The target is the ribonuclease E inhibitor RraB from Alphaproteobacteria, or possibly one domain of it.

Target sequence: MPVFEQHGKYRLERDGFILKLDASGQVNDETILAYTQEVLDAVQEFGGEPFAIYSRYDGQVLLTHEAESRLRDNIAERVAAGMCAAALNLNNSDYRLIVAAQIGGLYEEMGVPWREFEKYEDAKSWLEAHIADARQRASG

The starting design is a helical minibinder of 81 residues: MSRREKIREQIVKAAINFTLNKFYNGEDLTDEELVEKFLEDYKGLLELFRDEEELREIIEEGVKIGQEEVRIARRLRRRRR

The site combines the target's helical residues H65, E68, R96, L97, I98, A101 and Q102 with its loop residues Q26, Q60, L62, L63, T64, D94 and Y95. All structures and binding effects here are computed, not measured.

Each candidate is made from, and compared with, the best design so far, called the parent sequence. Residues belong to the binder unless marked as the target's.

## Candidate 1

Problem: Y24, in helix 1, rests against target M1. Identify the impact of Y24M on predicted binding strength.

Solution: Predicted binding strength is essentially unaffected, so the starting design remains the parent sequence. Methionine only grazes target F4, suggesting that the tyrosine's contact with the target's N-terminus contributes little.

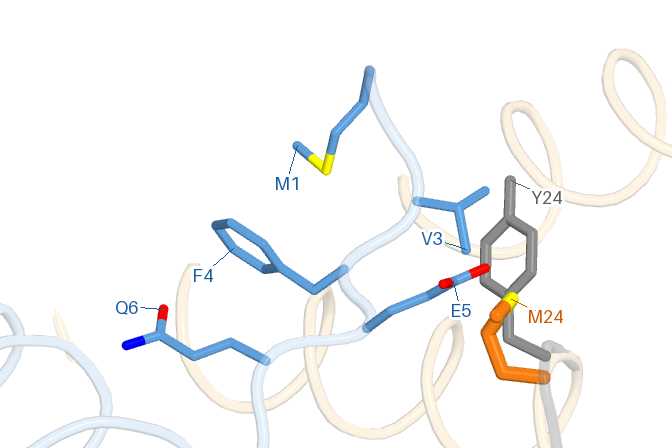
Y24M near target M1 and F4, with the old side chain gray, the new one orange and target residues blue. Each close-up shows one of several predicted models, with close polar atoms joined by dashes; the description keeps to bonds found in a majority of the models.

## Candidate 2

Problem: In helix 1, Q10 contacts target Y95, L97 and I98, hydrogen bonding to the backbone of the latter two, while N21 brushes target Q26. A73, in helix 4, touches target M1. True or false: Q10E, N21Y and A73R together strengthen predicted binding.

Solution: True, predicted binding improves, and all three mutations enter the parent sequence. E10 extends the backbone hydrogen bonding to target R96, Y21 lies against target F4 and Q26, and R73 finds no lasting partner. K13 trades its salt bridge with target D94 for a backbone hydrogen bond.

Target R96 to I98 begin a helix, where free backbone NH groups typically welcome a carboxylate. This capping is a plausible benefit, though no single mutation can be credited.

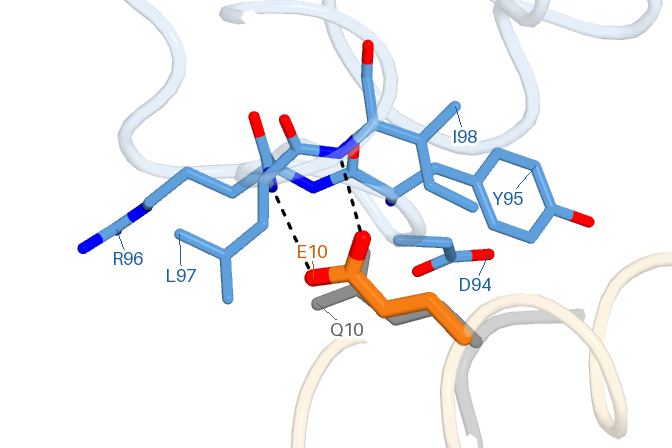
Q10E beside target R96, L97 and I98.

## Candidate 3

Problem: E10 hydrogen bonds to the backbone of target R96, L97 and I98. Does E10K improve predicted binding, or is it a liability?

Solution: It's a large predicted liability and is discarded. The binder can no longer be placed reliably. Lysine cannot accept hydrogen bonds and brings positive charge to a helix's partially positive end, which probably explains the loss.

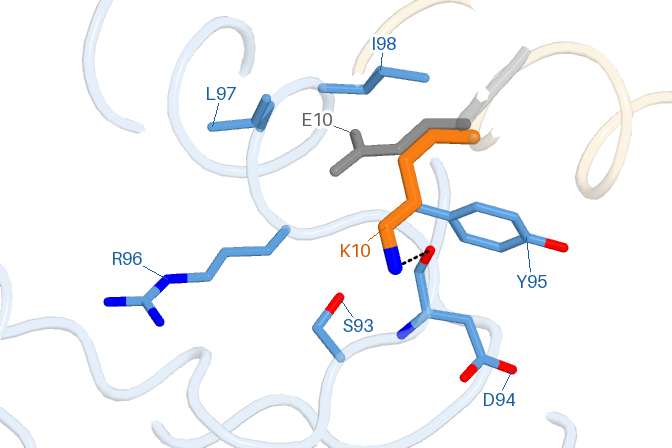
E10K beside target D94 through I98.

## Candidate 4

Problem: E10 caps the target helix, Y21 contacts target F4 and Q26, and Y24 skims target F4. Identify the predicted impact of E10D, Y21H and Y24K.

Solution: Predicted binding strength decreases sharply, and the parent sequence stands. D10 touches target Y95 and I98 but loses the backbone hydrogen bonds. H21 just reaches target Q26, and K24 has no consistent contact. Aspartate may be too short despite its charge, although the other mutations could contribute.

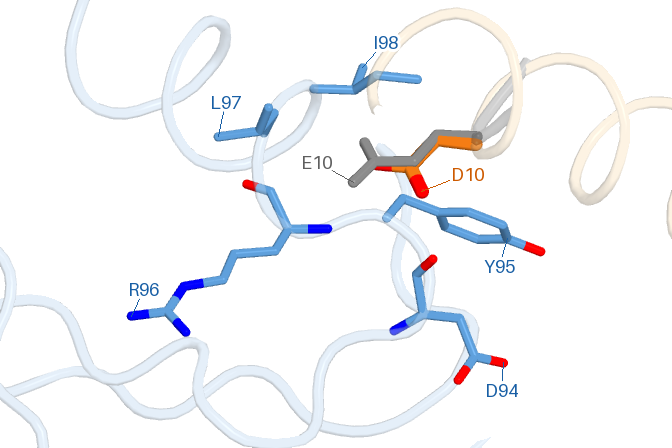
E10D beside target Y95 through I98.

## Candidate 5

Problem: K6, in helix 1, leans on target L97, E10 bonds to the target backbone, and Y24 grazes target F4. True or false: K6R, E10D and Y24F strengthen predicted binding.

Solution: False; predicted binding gets much weaker, and none is kept. R6 retains target L97, F24 makes no stable contact, and D10 hydrogen bonds only to target L97. A second large loss with aspartate, among different companions, supports the inference that reach matters.

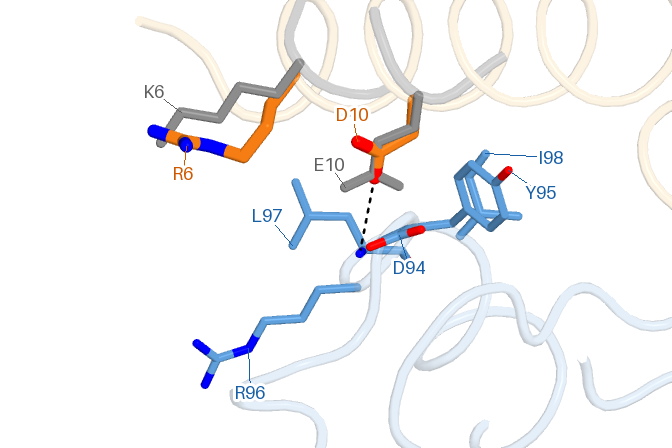
E10D and K6R near target R96, L97 and I98.

## Candidate 6

Problem: E10 caps the target helix, while K43 and L45, in helix 3, touch target H65 and I98 respectively. Does combining E10W, K43A and L45Y improve predicted binding, or is it a liability?

Solution: It's a severe predicted liability and is dropped. No trustworthy arrangement emerges, so the new contacts are unknown. Bulky tryptophan seems a poor substitute for a carboxylate, but the helix 3 changes may also hurt.

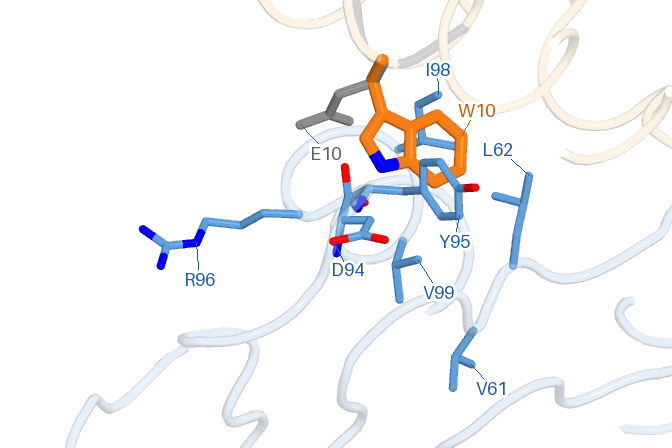
E10W overlaid on the parent sequence's pose, near target Y95, R96 and I98.

## Candidate 7

Problem: E10 bonds to the target backbone, and Y42, in the loop before helix 3, lies along target L62, L63 and T64. R77, in helix 4, has no regular partner. Identify the predicted impact of E10A, Y42D and R77Q.

Solution: Predicted binding strength falls steeply, leaving the parent sequence unchanged. The modelled placement is uncertain. Removing both the capping group and the aromatic ring probably weakens separate parts of the interface at once.

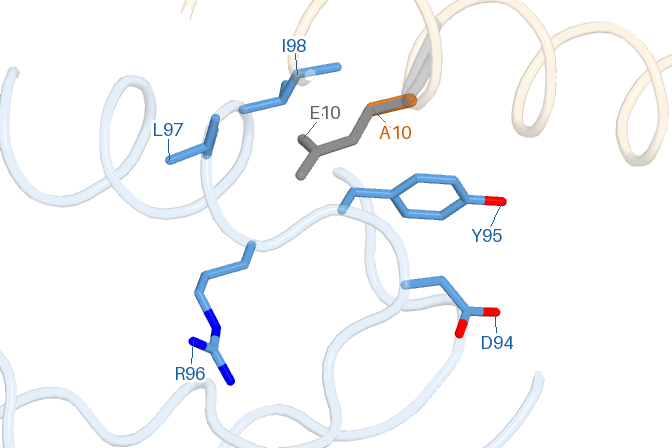
E10A superimposed on the parent sequence's pose, beside target D94 through I98.

## Candidate 8

Problem: E10 caps the target helix, neighboring I11 brushes target I98, and Y42 covers target L62 to T64. True or false: E10I, I11V and Y42H strengthen predicted binding.

Solution: False; predicted binding is far weaker, and the candidate is set aside. Again there is no dependable model of the complex. Isoleucine's side chain cannot hydrogen bond and histidine offers less nonpolar surface than tyrosine, but the effects cannot be separated.

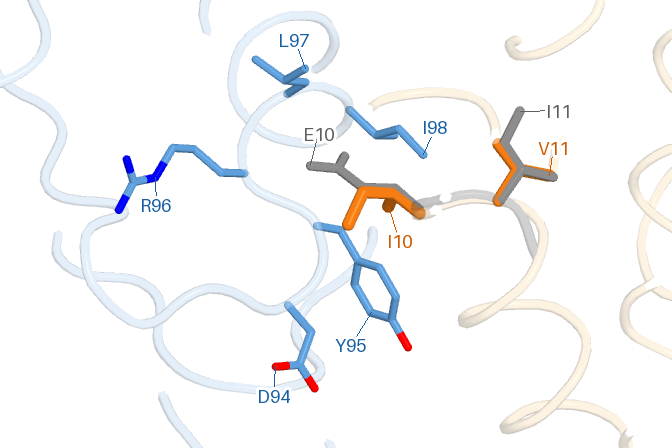
E10I and I11V laid onto the parent sequence's pose, near target Y95 through I98.

## Candidate 9

Problem: Y42 lies along target L62, L63 and T64. Does Y42R improve predicted binding, or is it a liability?

Solution: It's a major predicted liability and is not kept. Arginine touches target L62 and hydrogen bonds to its backbone, but loses target L63 and T64. The new bond apparently cannot replace a ring's broad coverage of this loop.

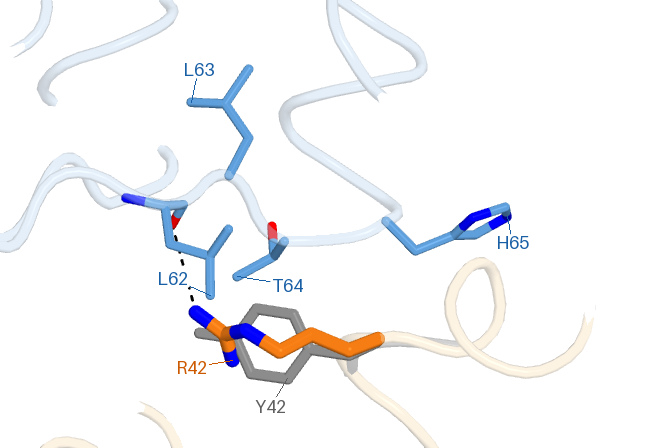
Y42R beside target L62, L63, T64 and H65.

## Candidate 10

Problem: L48, in helix 3, touches target A101. Identify the impact of L48E on predicted binding strength.

Solution: Predicted binding strength barely changes, and the parent sequence stays. E48 makes no persistent contact, while D41 gains target T64 and L45 gains target Q102. The leucine's contact is probably minor, or these gains offset its loss.

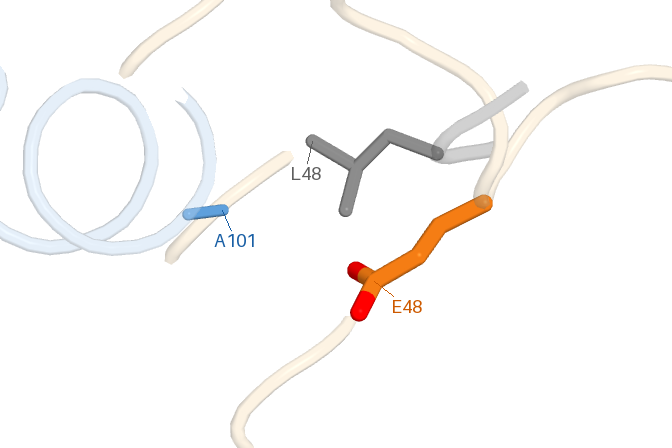
L48E near target A101.

## Candidate 11

Problem: In helix 1, A14 touches target Y95, Y21 contacts target F4 and Q26, and F23 has no settled partner. True or false: A14W, Y21T and F23Y strengthen predicted binding.

Solution: False; predicted binding is essentially unchanged, so none is adopted. W14 reaches target L62, Y95 and I98, but Y42 loses target L62. T21 keeps only target F4, and Y23 stays unengaged. Gains and losses may cancel.

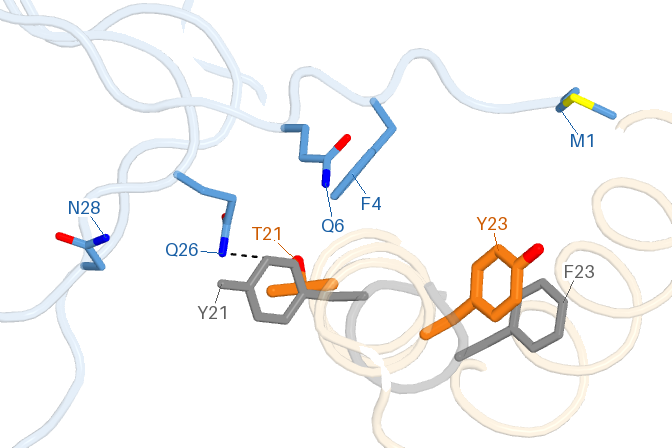
Y21T and F23Y near target F4 and Q26.

## Candidate 12

Problem: Y42 spans target L62, L63 and T64. Does Y42L improve predicted binding, or is it a liability?

Solution: It's a predicted liability, milder than Y42R, and tyrosine stays. Leucine contacts only target L62. Its nonpolar character may suit that neighbor better than arginine's charge, but neither replacement covers the loop as the ring does.

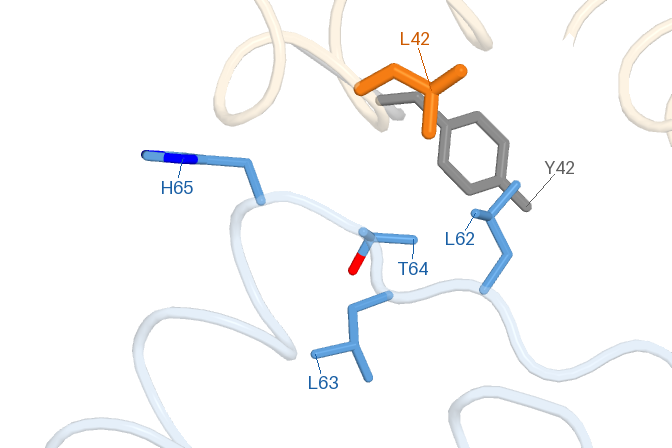
Y42L beside target L62, L63, T64 and H65.

## Candidate 13

Problem: K6 touches target L97, E10 bonds to the target backbone, and Y21 meets target F4 and Q26. Identify the predicted impact of K6I, E10I and Y21Q.

Solution: Predicted binding strength decreases greatly, and the parent sequence holds. I6 and Q21 preserve their predecessors' contacts, while I10 touches target Y95 and I98 without hydrogen bonding. The lost cap is the likeliest cause, though it is not isolated.

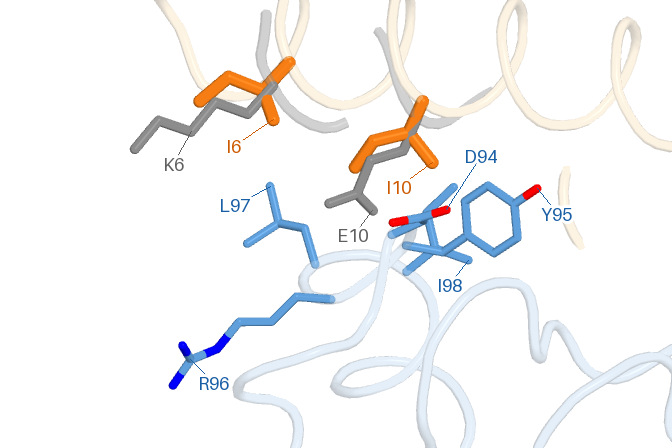
E10I and K6I near target Y95 through I98.

## Candidate 14

Problem: I7, in helix 1, contacts target L97, E10 caps the target helix, and L48 touches target A101. True or false: I7F, E10M and L48F strengthen predicted binding.

Solution: False; predicted binding gets weaker, and the mutations are dropped. F7 adds target I98, F48 retains target A101, and M10 nestles against target Y95 through I98 without the hydrogen bonds. Flexible methionine or the added rings may cushion the loss, which is smaller than with the other replacements of E10.

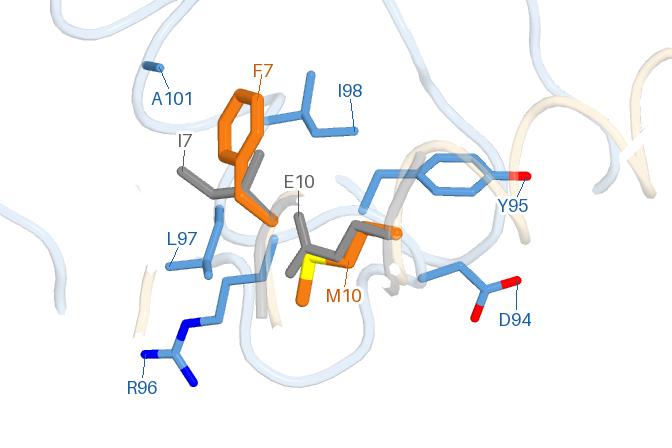
E10M and I7F near target Y95 through I98 and A101.

## Candidate 15

Problem: G44, in helix 3, makes only glancing contact with target H65 and E68. Does G44F improve predicted binding, or is it a liability?

Solution: It improves predicted binding, and G44F joins the parent sequence. The ring settles against target L62, I98 and Q102, while I11 gains firmer contact with target I98. Phenylalanine probably fills space that glycine leaves empty, burying nonpolar surface between the target's loop and helix.

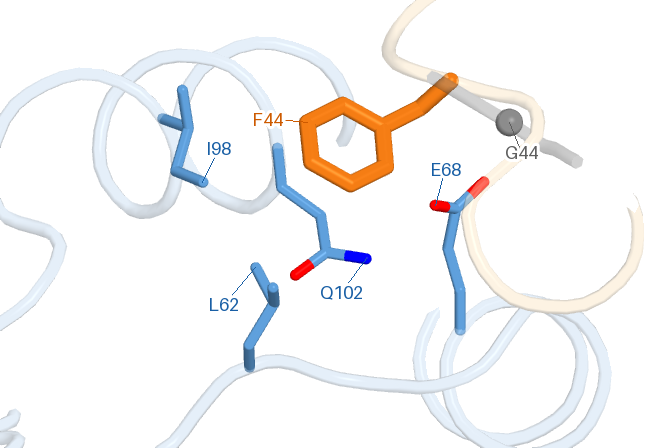
G44F among target L62, E68, I98 and Q102.

## Candidate 16

Problem: E10 caps the target helix, A14 touches target Y95, and F44 contacts target L62, I98 and Q102. Identify the predicted impact of E10N, A14Y and F44Y.

Solution: Predicted binding strength drops heavily, so the parent sequence is retained. The binder's position cannot be modelled with confidence. Short, neutral asparagine probably caps poorly, and the tyrosines could crowd the interface, but no mutation can be singled out.

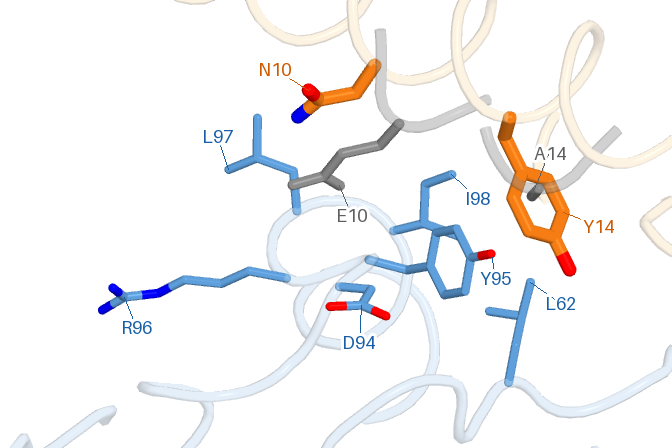
E10N and A14Y near target L62 and Y95 through I98.

## Candidate 17

Problem: K6 leans on target L97. True or false: K6M strengthens predicted binding.

Solution: False; predicted binding stays about the same, and lysine remains. Methionine keeps the contact, suggesting that it depends on the side chain's nonpolar stretch more than on charge.

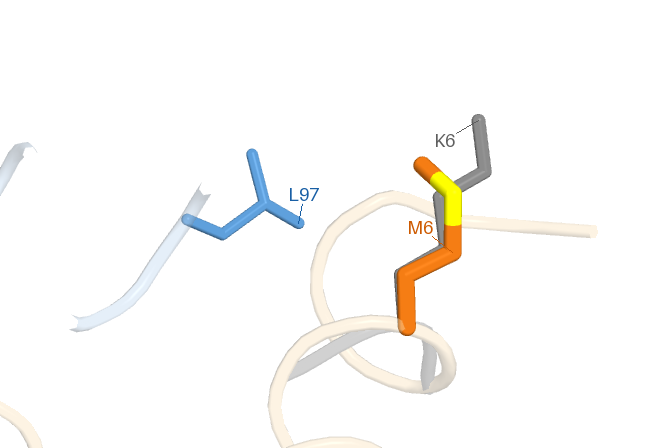
K6M beside target L97.

## Candidate 18

Problem: N17, in helix 1, hydrogen bonds to target Q60 and Y95. Does N17R improve predicted binding, or is it a liability?

Solution: Neither; it's predicted to be neutral and is not carried forward. Arginine rests against target Q60 without those hydrogen bonds. They may add little, or the new packing may compensate.

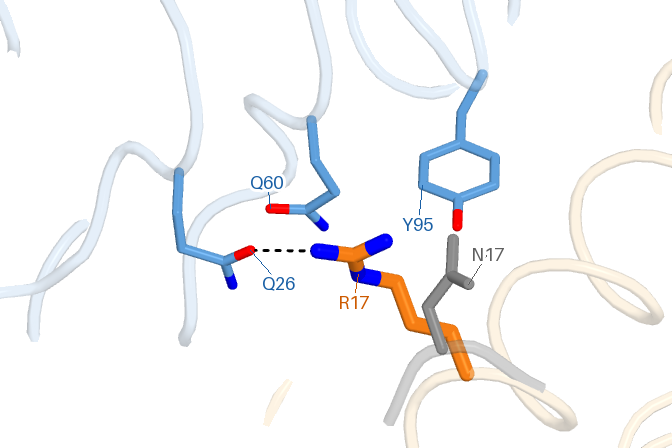
N17R near target Q26, Q60 and Y95.

## The overall best

Candidate 15 is the best design, carrying Q10E, N21Y, G44F and A73R. It is predicted to bind better than the starting design, with a confidently modelled interface.

Final sequence: MSRREKIREEIVKAAINFTLYKFYNGEDLTDEELVEKFLEDYKFLLELFRDEEELREIIEEGVKIGQEEVRIRRRLRRRRR

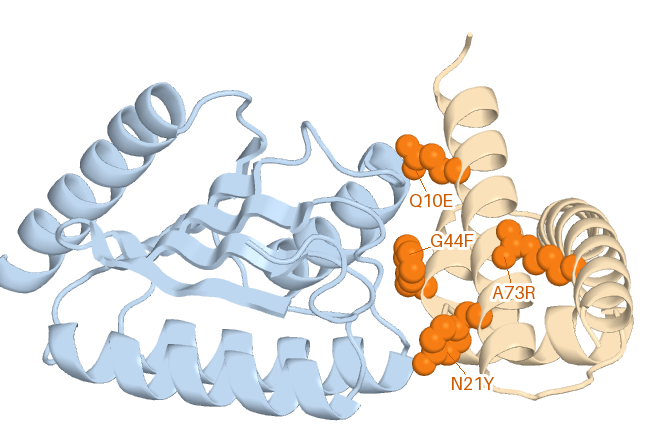
The whole final complex, with the target pale blue, the binder pale orange and side chains that differ from the start as orange spheres.

## What this target wants

The predictions favor an interface carried by binder positions 10, 42 and 44. Position 10 suits glutamate, apparently for the charge and reach to cap the backbone of target R96 to I98. Position 42 suits tyrosine, spread along target L62 to T64, and position 44 suits phenylalanine, set against target L62, I98 and Q102. I7, I11 and L45 add nonpolar contacts around target L97 and I98, while positions 6, 17, 24 and 48 each tolerate a single substitution with little predicted effect.

The predictions argue against lysine at position 10, arginine or leucine at 42, and leaving 44 as glycine. Shorter or nonpolar residues at position 10 also look unfavorable, although they appear only alongside other mutations.